# A nanobody on the strands of a Chitinophagaceae intein

The surface covered by this binder is a stretch of β-strands bordered by loops, where hydrophobic side chains lie among polar and charged ones. It belongs to a protein listed as an intein from Chitinophagaceae, and the sequence may represent just one domain. The binder is a nanobody of 114 residues, whose three variable loops are CDR1, CDR2 and CDR3.

Target sequence: MFRILLFFFFIFSVHFSNAQQVTVAELRKFMDYDHFRIDTTLKKRGYLLMQKDIDSTSSLYQYSHIDHKEDDKDGRPTVIRSVQYMDVNTEKYSSRLLTYRTYDKDEYKDISVYLLSHNFRCTEKYNFQGAENLVYNSGDQTIRIKIFTTPMGDGRKFTAYEVELGK

Starting nanobody: QVQLVESGGGLVQAEGSLRLSCLVSGDAYNPKMHGWYRQAPGKQREFVARIIIQGVLDYADSVRGRFTISKDNSKKTLYLQMGSLQPEDTAVYYCRLISFWIYWGQGTQVTVSS

Residues are numbered sequentially along each chain, not by an antibody convention. All structures and changes in binding come from computer prediction, and none has been measured. Each design applies edits to the best nanobody so far, the incumbent, and is compared with it. Edited residues always belong to the binder.

## CDR3 and CDR2 over the strands

The first design, Ile98→Val + Phe100→Trp, leaves predicted affinity essentially unchanged. Both positions lie in CDR3. Ile98 rests against target Leu60, which the shorter valine only grazes. Tryptophan keeps the phenylalanine's contacts with target Ser82 and Arg101 and extends to Thr99, though a backbone hydrogen bond to Gln62 gives way to packing. A small loss may offset a small gain, or neither edit may matter much. The starting nanobody remains the incumbent.

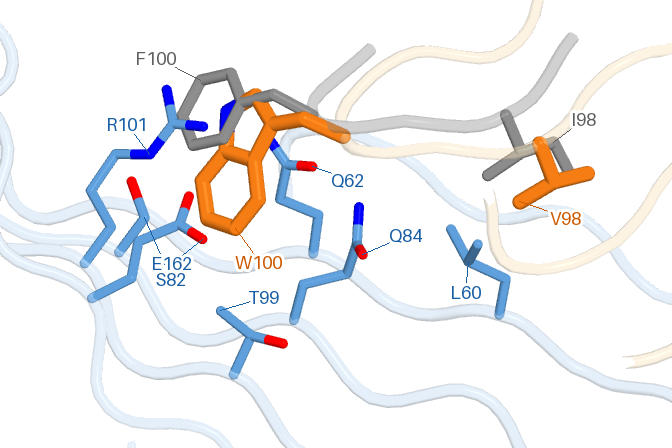
Ile98→Val + Phe100→Trp near target Leu60, Gln62, Gln84 and Arg101, with old side chains in gray, new ones in orange and target residues in blue. In every panel, a dashed line is a polar contact in that particular model; the text goes by what most predictions agree on, which may be fewer bonds.

With Ile52→Phe + Ile53→Tyr in CDR2, predicted affinity rises. Ile52 touches target Val88, whereas phenylalanine also reaches Ser58 and Met86. Tyr53 lies against target Leu97, as the isoleucine does. Broader coverage of this largely hydrophobic patch is a plausible explanation, although the two edits cannot be credited separately. Both pass into the new incumbent.

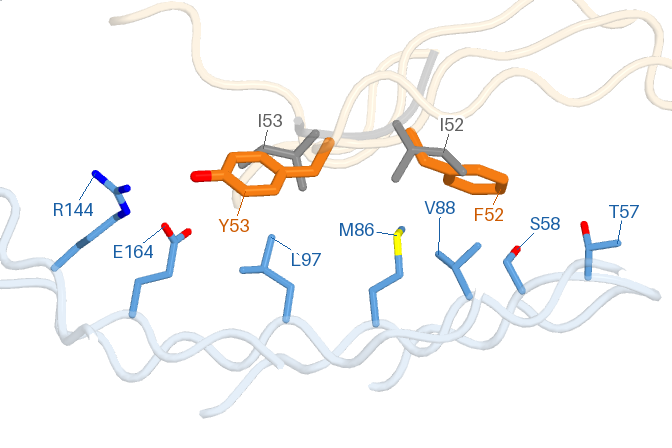
Ile52→Phe + Ile53→Tyr beside target Ser58, Met86, Val88 and Leu97.

Phe52→Asp + Ile98→Val makes predicted affinity fall sharply. Aspartate forms a hydrogen bond to target Tyr93 but gives up the ring's contacts with Ser58, Met86 and Val88. Val98 keeps target Leu60 and loses Met86. A carboxylate is costly to remove from water and covers hydrophobic residues poorly, so position 52 is the likelier source of the loss. The incumbent stands.

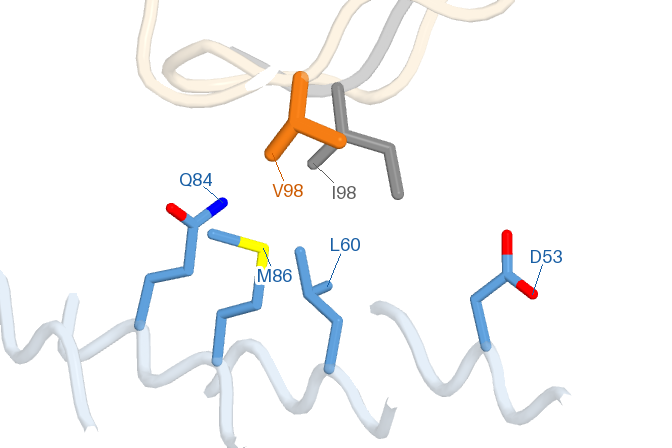
Ile98→Val among target Asp53, Leu60, Gln84 and Met86.

## The charged flanks and the CDR2 patch

Predicted affinity falls steeply with Arg50→Lys + Ser99→Arg, and neither edit is kept. In CDR2, lysine preserves the arginine's salt bridge to target Asp55 and trades a hydrogen bond to Thr57 for one to Ser58. In CDR3, Ser99 makes a backbone hydrogen bond to target Gln84, which is reduced to a faint contact with arginine in its place. The bulky side chain may displace the loop, though lysine could also be an imperfect substitute at position 50.

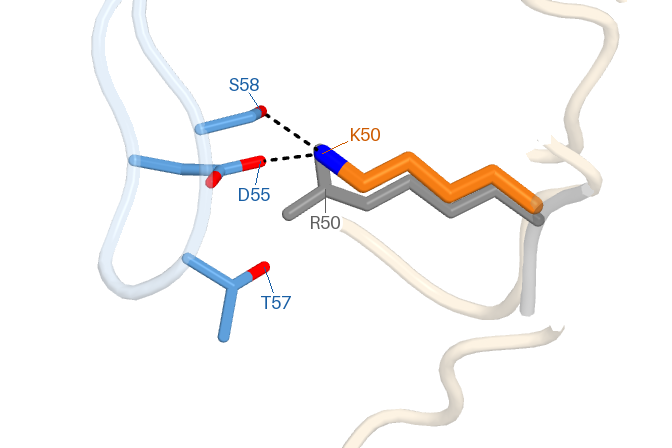
Arg50→Lys next to target Asp55, Thr57 and Ser58.

For Lys32→Arg + Phe100→Trp, predicted affinity rises. Lys32 in CDR1 forms hydrogen bonds to target Gln84 and Thr99 while lying along Met86 and Leu97. Arginine retains these and adds a salt bridge to target Glu164, presumably through the reach of its broad guanidinium group. Trp100 spreads over the area of the old phenylalanine, also leaning on target Gln84 and making a backbone hydrogen bond to Gln51. Either edit may contribute, and this design becomes the incumbent.

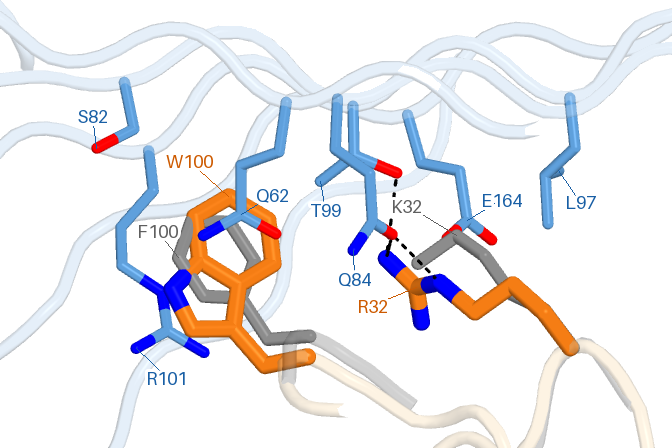
Lys32→Arg + Phe100→Trp with target Gln62, Gln84, Thr99, Arg101 and Glu164.

The pair Arg50→His + Phe52→Trp brings a large fall in predicted affinity. Histidine, shorter and mostly uncharged, loses the salt bridge to target Asp55 and the hydrogen bond to Thr57. Trp52 still covers target Met86 and Val88, but exchanges Ser58 for Leu97. The missing charge pair is a reasonable suspect, so this result alone does not rule out tryptophan. The incumbent is unchanged.

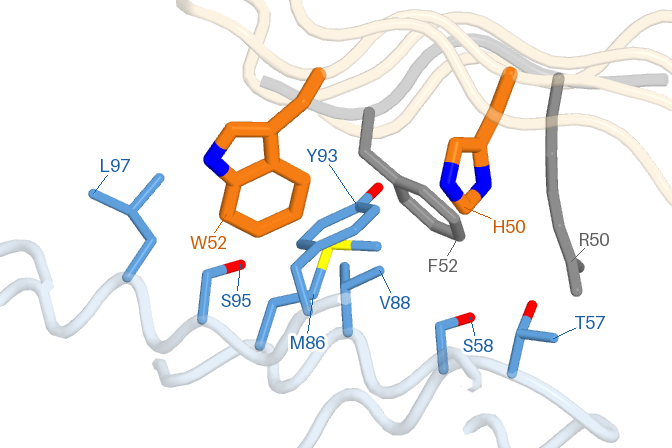
Arg50→His + Phe52→Trp facing target Thr57, Ser58, Met86, Val88 and Leu97.

Under Tyr53→Asn + Ile98→Thr, predicted affinity falls. In the current incumbent, Tyr53 both rests on target Leu97 and forms hydrogen bonds to target Ser95 and the backbone of target Arg96 and Leu97. Asparagine loses those bonds and merely brushes Leu97. Thr98 likewise draws back from target Leu60 and Met86. Both replacements are smaller and more polar, and probably leave the surface underfilled. Neither is carried forward.

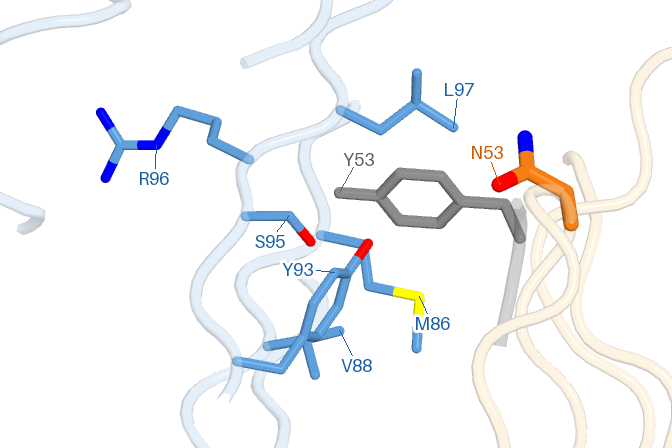
Tyr53→Asn near target Ser95, Arg96 and Leu97.

## CDR1 and the edges of the site

Tyr29→His + Gln54→Asn gives a rise in predicted affinity. Tyr29 in CDR1 leans on target Gln129 and bonds to its backbone; histidine instead meets target Phe148 and makes a backbone hydrogen bond to Lys146. In CDR2, shortening residue 54 moves its hydrogen bond from target Tyr93 to Ser95. The unedited binder residue Asn30 also gains hydrogen bonds to target Arg101 and Glu162, which suggests that the loops settle differently with the smaller side chains. Both edits join the incumbent.

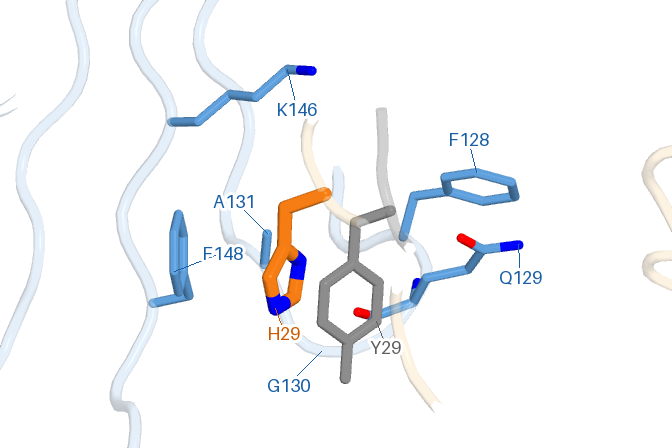
Tyr29→His beside target Gln129, Lys146 and Phe148.

With Arg32→Trp + Asp58→Asn, predicted affinity falls a long way. The complex cannot be modelled reliably, so the new contacts are unknown. The edits remove the arginine that links target Gln84, Thr99 and Glu164, and neutralize the CDR2 aspartate that bonds to target Thr57. A rigid indole seems ill suited to the arginine's role, but that remains conjecture. The incumbent holds.

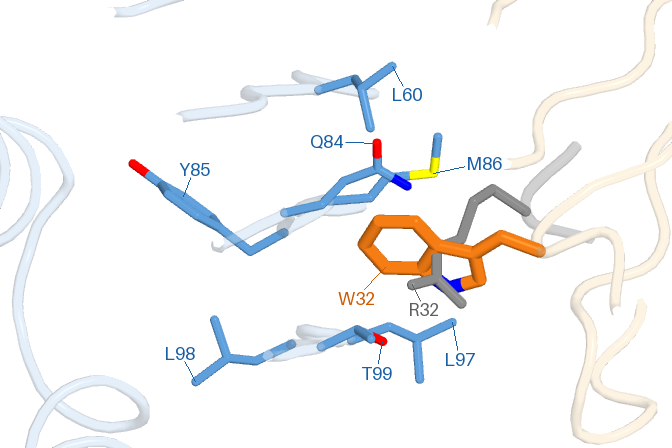
Arg32→Trp in the vicinity of target Gln84, Met86, Leu97 and Thr99.

## The CDR3 tip and the rim

A steep fall in predicted affinity follows Trp100→His + Trp101→Lys. Trp100 spans target Gln62, Ser82, Gln84, Thr99 and Arg101, with backbone hydrogen bonds to Gln51 and Gln84. Histidine lies only against target Arg101 and has a backbone bond to Gln62 instead. Binder residue 101 makes slight contact before and after. The shrunken footprint at position 100 may explain the loss, although Trp101 could help to shape the loop. Both tryptophans stay.

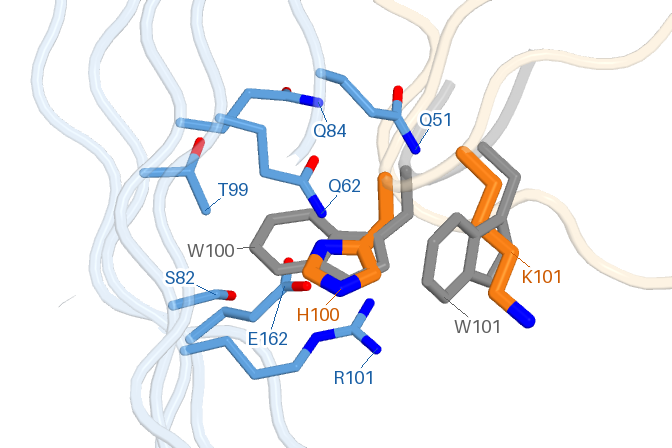
Trp100→His + Trp101→Lys with target Gln51, Gln62, Gln84 and Arg101.

Asp27→Glu + Asp58→Tyr also makes predicted affinity fall, though less severely. In CDR1, the longer glutamate loosens the contact with target Gln129. Tyr58 lies against target Thr57 and Thr90 but forfeits the aspartate's hydrogen bond to Thr57. Binder Asn30 and Tyr53 lose hydrogen bonds too, so the added ring apparently does not make up for the polar contacts given up. The design is set aside.

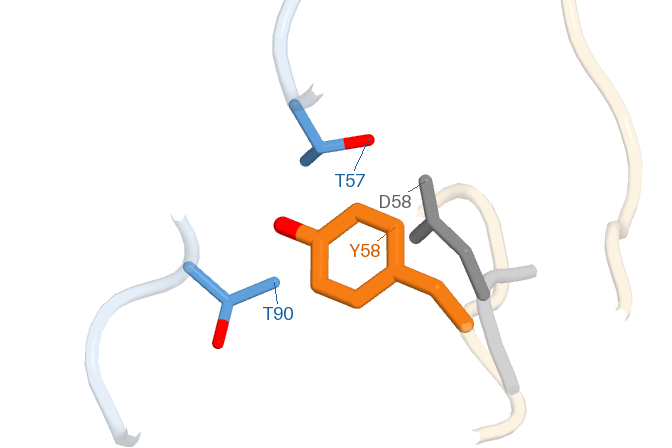
Asp58→Tyr beside target Thr57 and Thr90.

Predicted affinity falls heavily for Asp27→Val + Phe52→Leu, leaving the incumbent in place. Valine has no lasting contact with the target where aspartate meets Gln129. Phe52, by now covering target Thr57, Ser58, Met86 and Val88, gives way to a leucine that touches just Val88 and Tyr93. Hydrophobicity alone seems insufficient here, and the ring's breadth may matter, though the CDR1 edit could share responsibility.

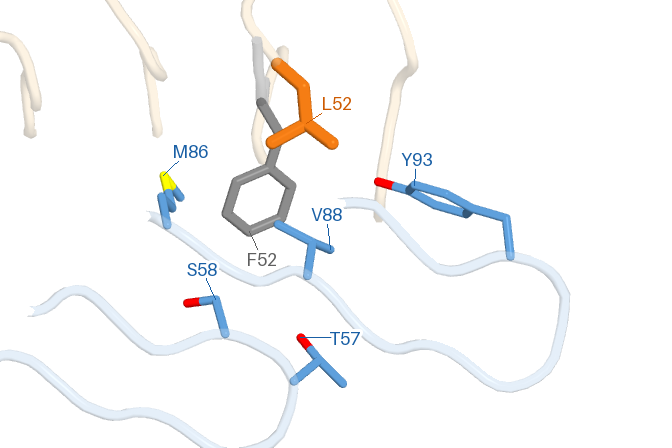
Phe52→Leu over target Thr57, Ser58, Met86, Val88 and Tyr93.

The next design carries Val56→Asn + Trp100→Phe, and its predicted affinity falls. Asn56 in CDR2 keeps the valine's contact with target Tyr93 and adds a hydrogen bond to it. Phenylalanine loses the indole's packing against target Gln84 and Thr99, and a backbone bond shifts from Gln51 to Gln62. This is consistent with a preference for the larger ring, without isolating it. Val56 and Trp100 are retained.

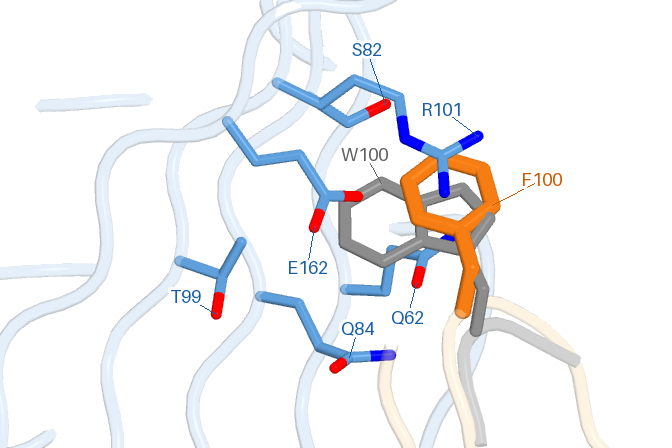
Trp100→Phe among target Gln62, Ser82, Gln84, Thr99 and Arg101.

## The hydrophobic patch and the acidic residues

Asp27→Phe + Phe52→Gly produces a large fall in predicted affinity. Phe27 rests on target Gln129, as the aspartate does, but glycine has no side chain with which to cover the patch around Met86 and Val88. Binder His29 and Asn30 also lose their hydrogen bonds to target Lys146 and Arg101, respectively. The vacancy at position 52 is the most evident cost, and the edits are dropped.

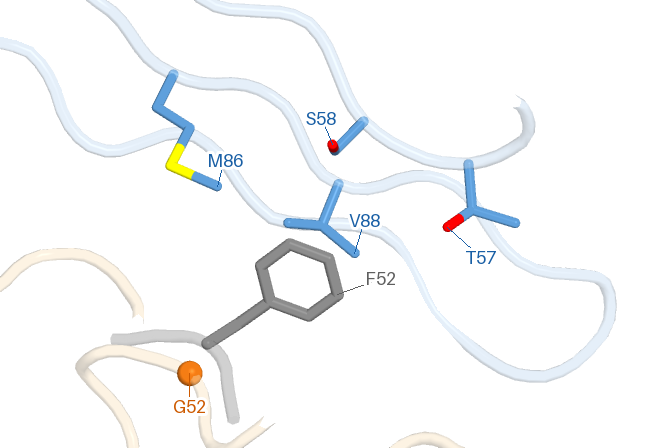
Phe52→Gly facing target Thr57, Ser58, Met86 and Val88.

When the edits are Asp58→Arg + Arg96→Asn, predicted affinity falls markedly. Arg58 looks well accommodated, with a salt bridge to target Asp55 and hydrogen bonds to Ser56 and Thr57. In CDR3, however, binder Arg96 loses its salt bridge to target Asp53, and asparagine finds no stable partner. A further charge pair with Asp55, already served by binder Arg50, may be poor compensation for abandoning Asp53. The incumbent stays.

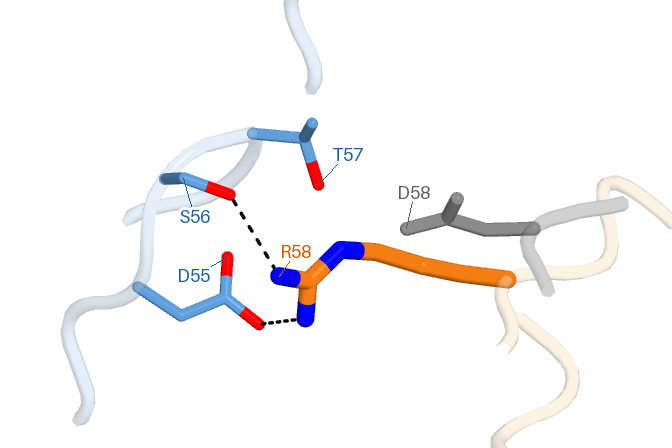
Asp58→Arg alongside target Asp55, Ser56 and Thr57.

With Arg50→Glu + Trp101→Asp, the fall in predicted affinity is again large. Glutamate puts a negative charge close to target Asp55, turning a salt bridge into probable repulsion. Asp101 has only marginal contact with the target, like the tryptophan, but neighbouring binder Trp100 loses its backbone bond to target Gln51. Charge reversal is the simplest explanation, perhaps compounded by a shift in CDR3. Neither edit is adopted.

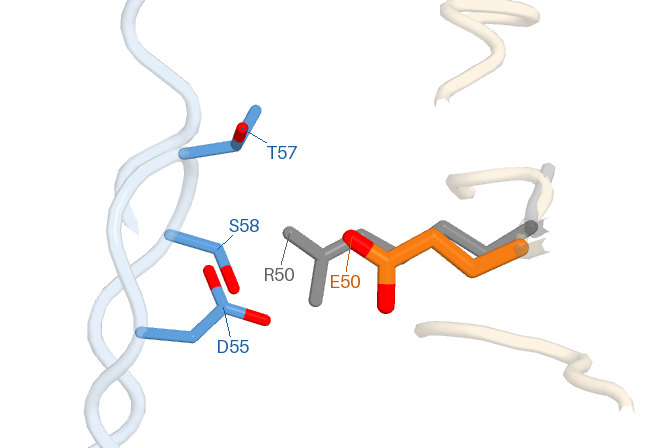
Arg50→Glu near target Asp55, Thr57 and Ser58.

For Arg32→Asn + Trp101→Val, predicted affinity falls far below the incumbent's. Asparagine still meets target Gln84 and Met86 but no longer reaches Leu97, Thr99 or Glu164. Val101 only skims target Gln51, and binder Trp100 loses its backbone bond to target Gln84. Position 32 appears to need length as well as hydrogen-bond donors, though the loss of Trp101 may also count. The incumbent is kept.

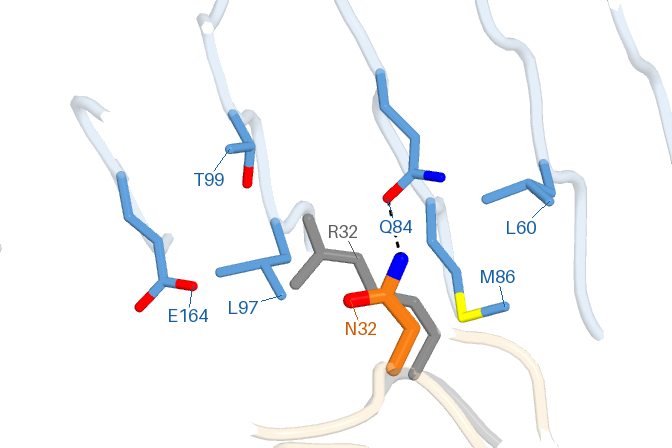
Arg32→Asn with target Gln84, Met86, Leu97, Thr99 and Glu164.

## The assembled interface

The best design overall carries Tyr29→His + Lys32→Arg + Ile52→Phe + Ile53→Tyr + Gln54→Asn + Phe100→Trp. Its predicted affinity is far above that of the starting nanobody, and its interface is modelled with confidence.

Final nanobody: QVQLVESGGGLVQAEGSLRLSCLVSGDAHNPRMHGWYRQAPGKQREFVARIFYNGVLDYADSVRGRFTISKDNSKKTLYLQMGSLQPEDTAVYYCRLISWWIYWGQGTQVTVSS

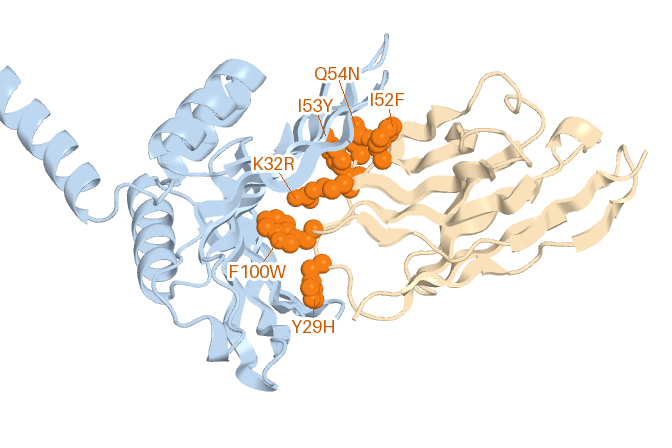
The whole final complex, with the target in pale blue, the binder in pale orange and side chains that differ from the start as orange spheres.

Because the edits come in pairs, preferences at single positions are inferences. The predictions favor aromatic coverage of the hydrophobic patch formed by target Met86, Val88 and Leu97. Binder Phe52 supplies a broad ring, and Tyr53 combines packing with hydrogen bonds to the target backbone. Binder Ile98 covers the adjoining target Leu60, while Trp100 spans the polar surface from target Gln62 to Arg101 and, with Ser99, makes backbone bonds to target Gln84.

They also favor long, positively charged side chains opposite the target's acidic residues: binder Arg32 for Glu164, Arg50 for Asp55 and Arg96 for Asp53. At the margins, compact polar residues fit the models: binder His29 near target Phe148, Asn30 at Arg101 and Glu162, Asn54 at Ser95, and Asp58 at Thr57.

On these predictions, a binder should avoid small or acidic residues at position 52, a negative charge facing target Asp55, shorter replacements for the arginines, and probably bulk at position 99. Binder Trp101 is best left alone as well: it makes little contact, yet every design that replaces it, always alongside another edit, has much lower predicted affinity.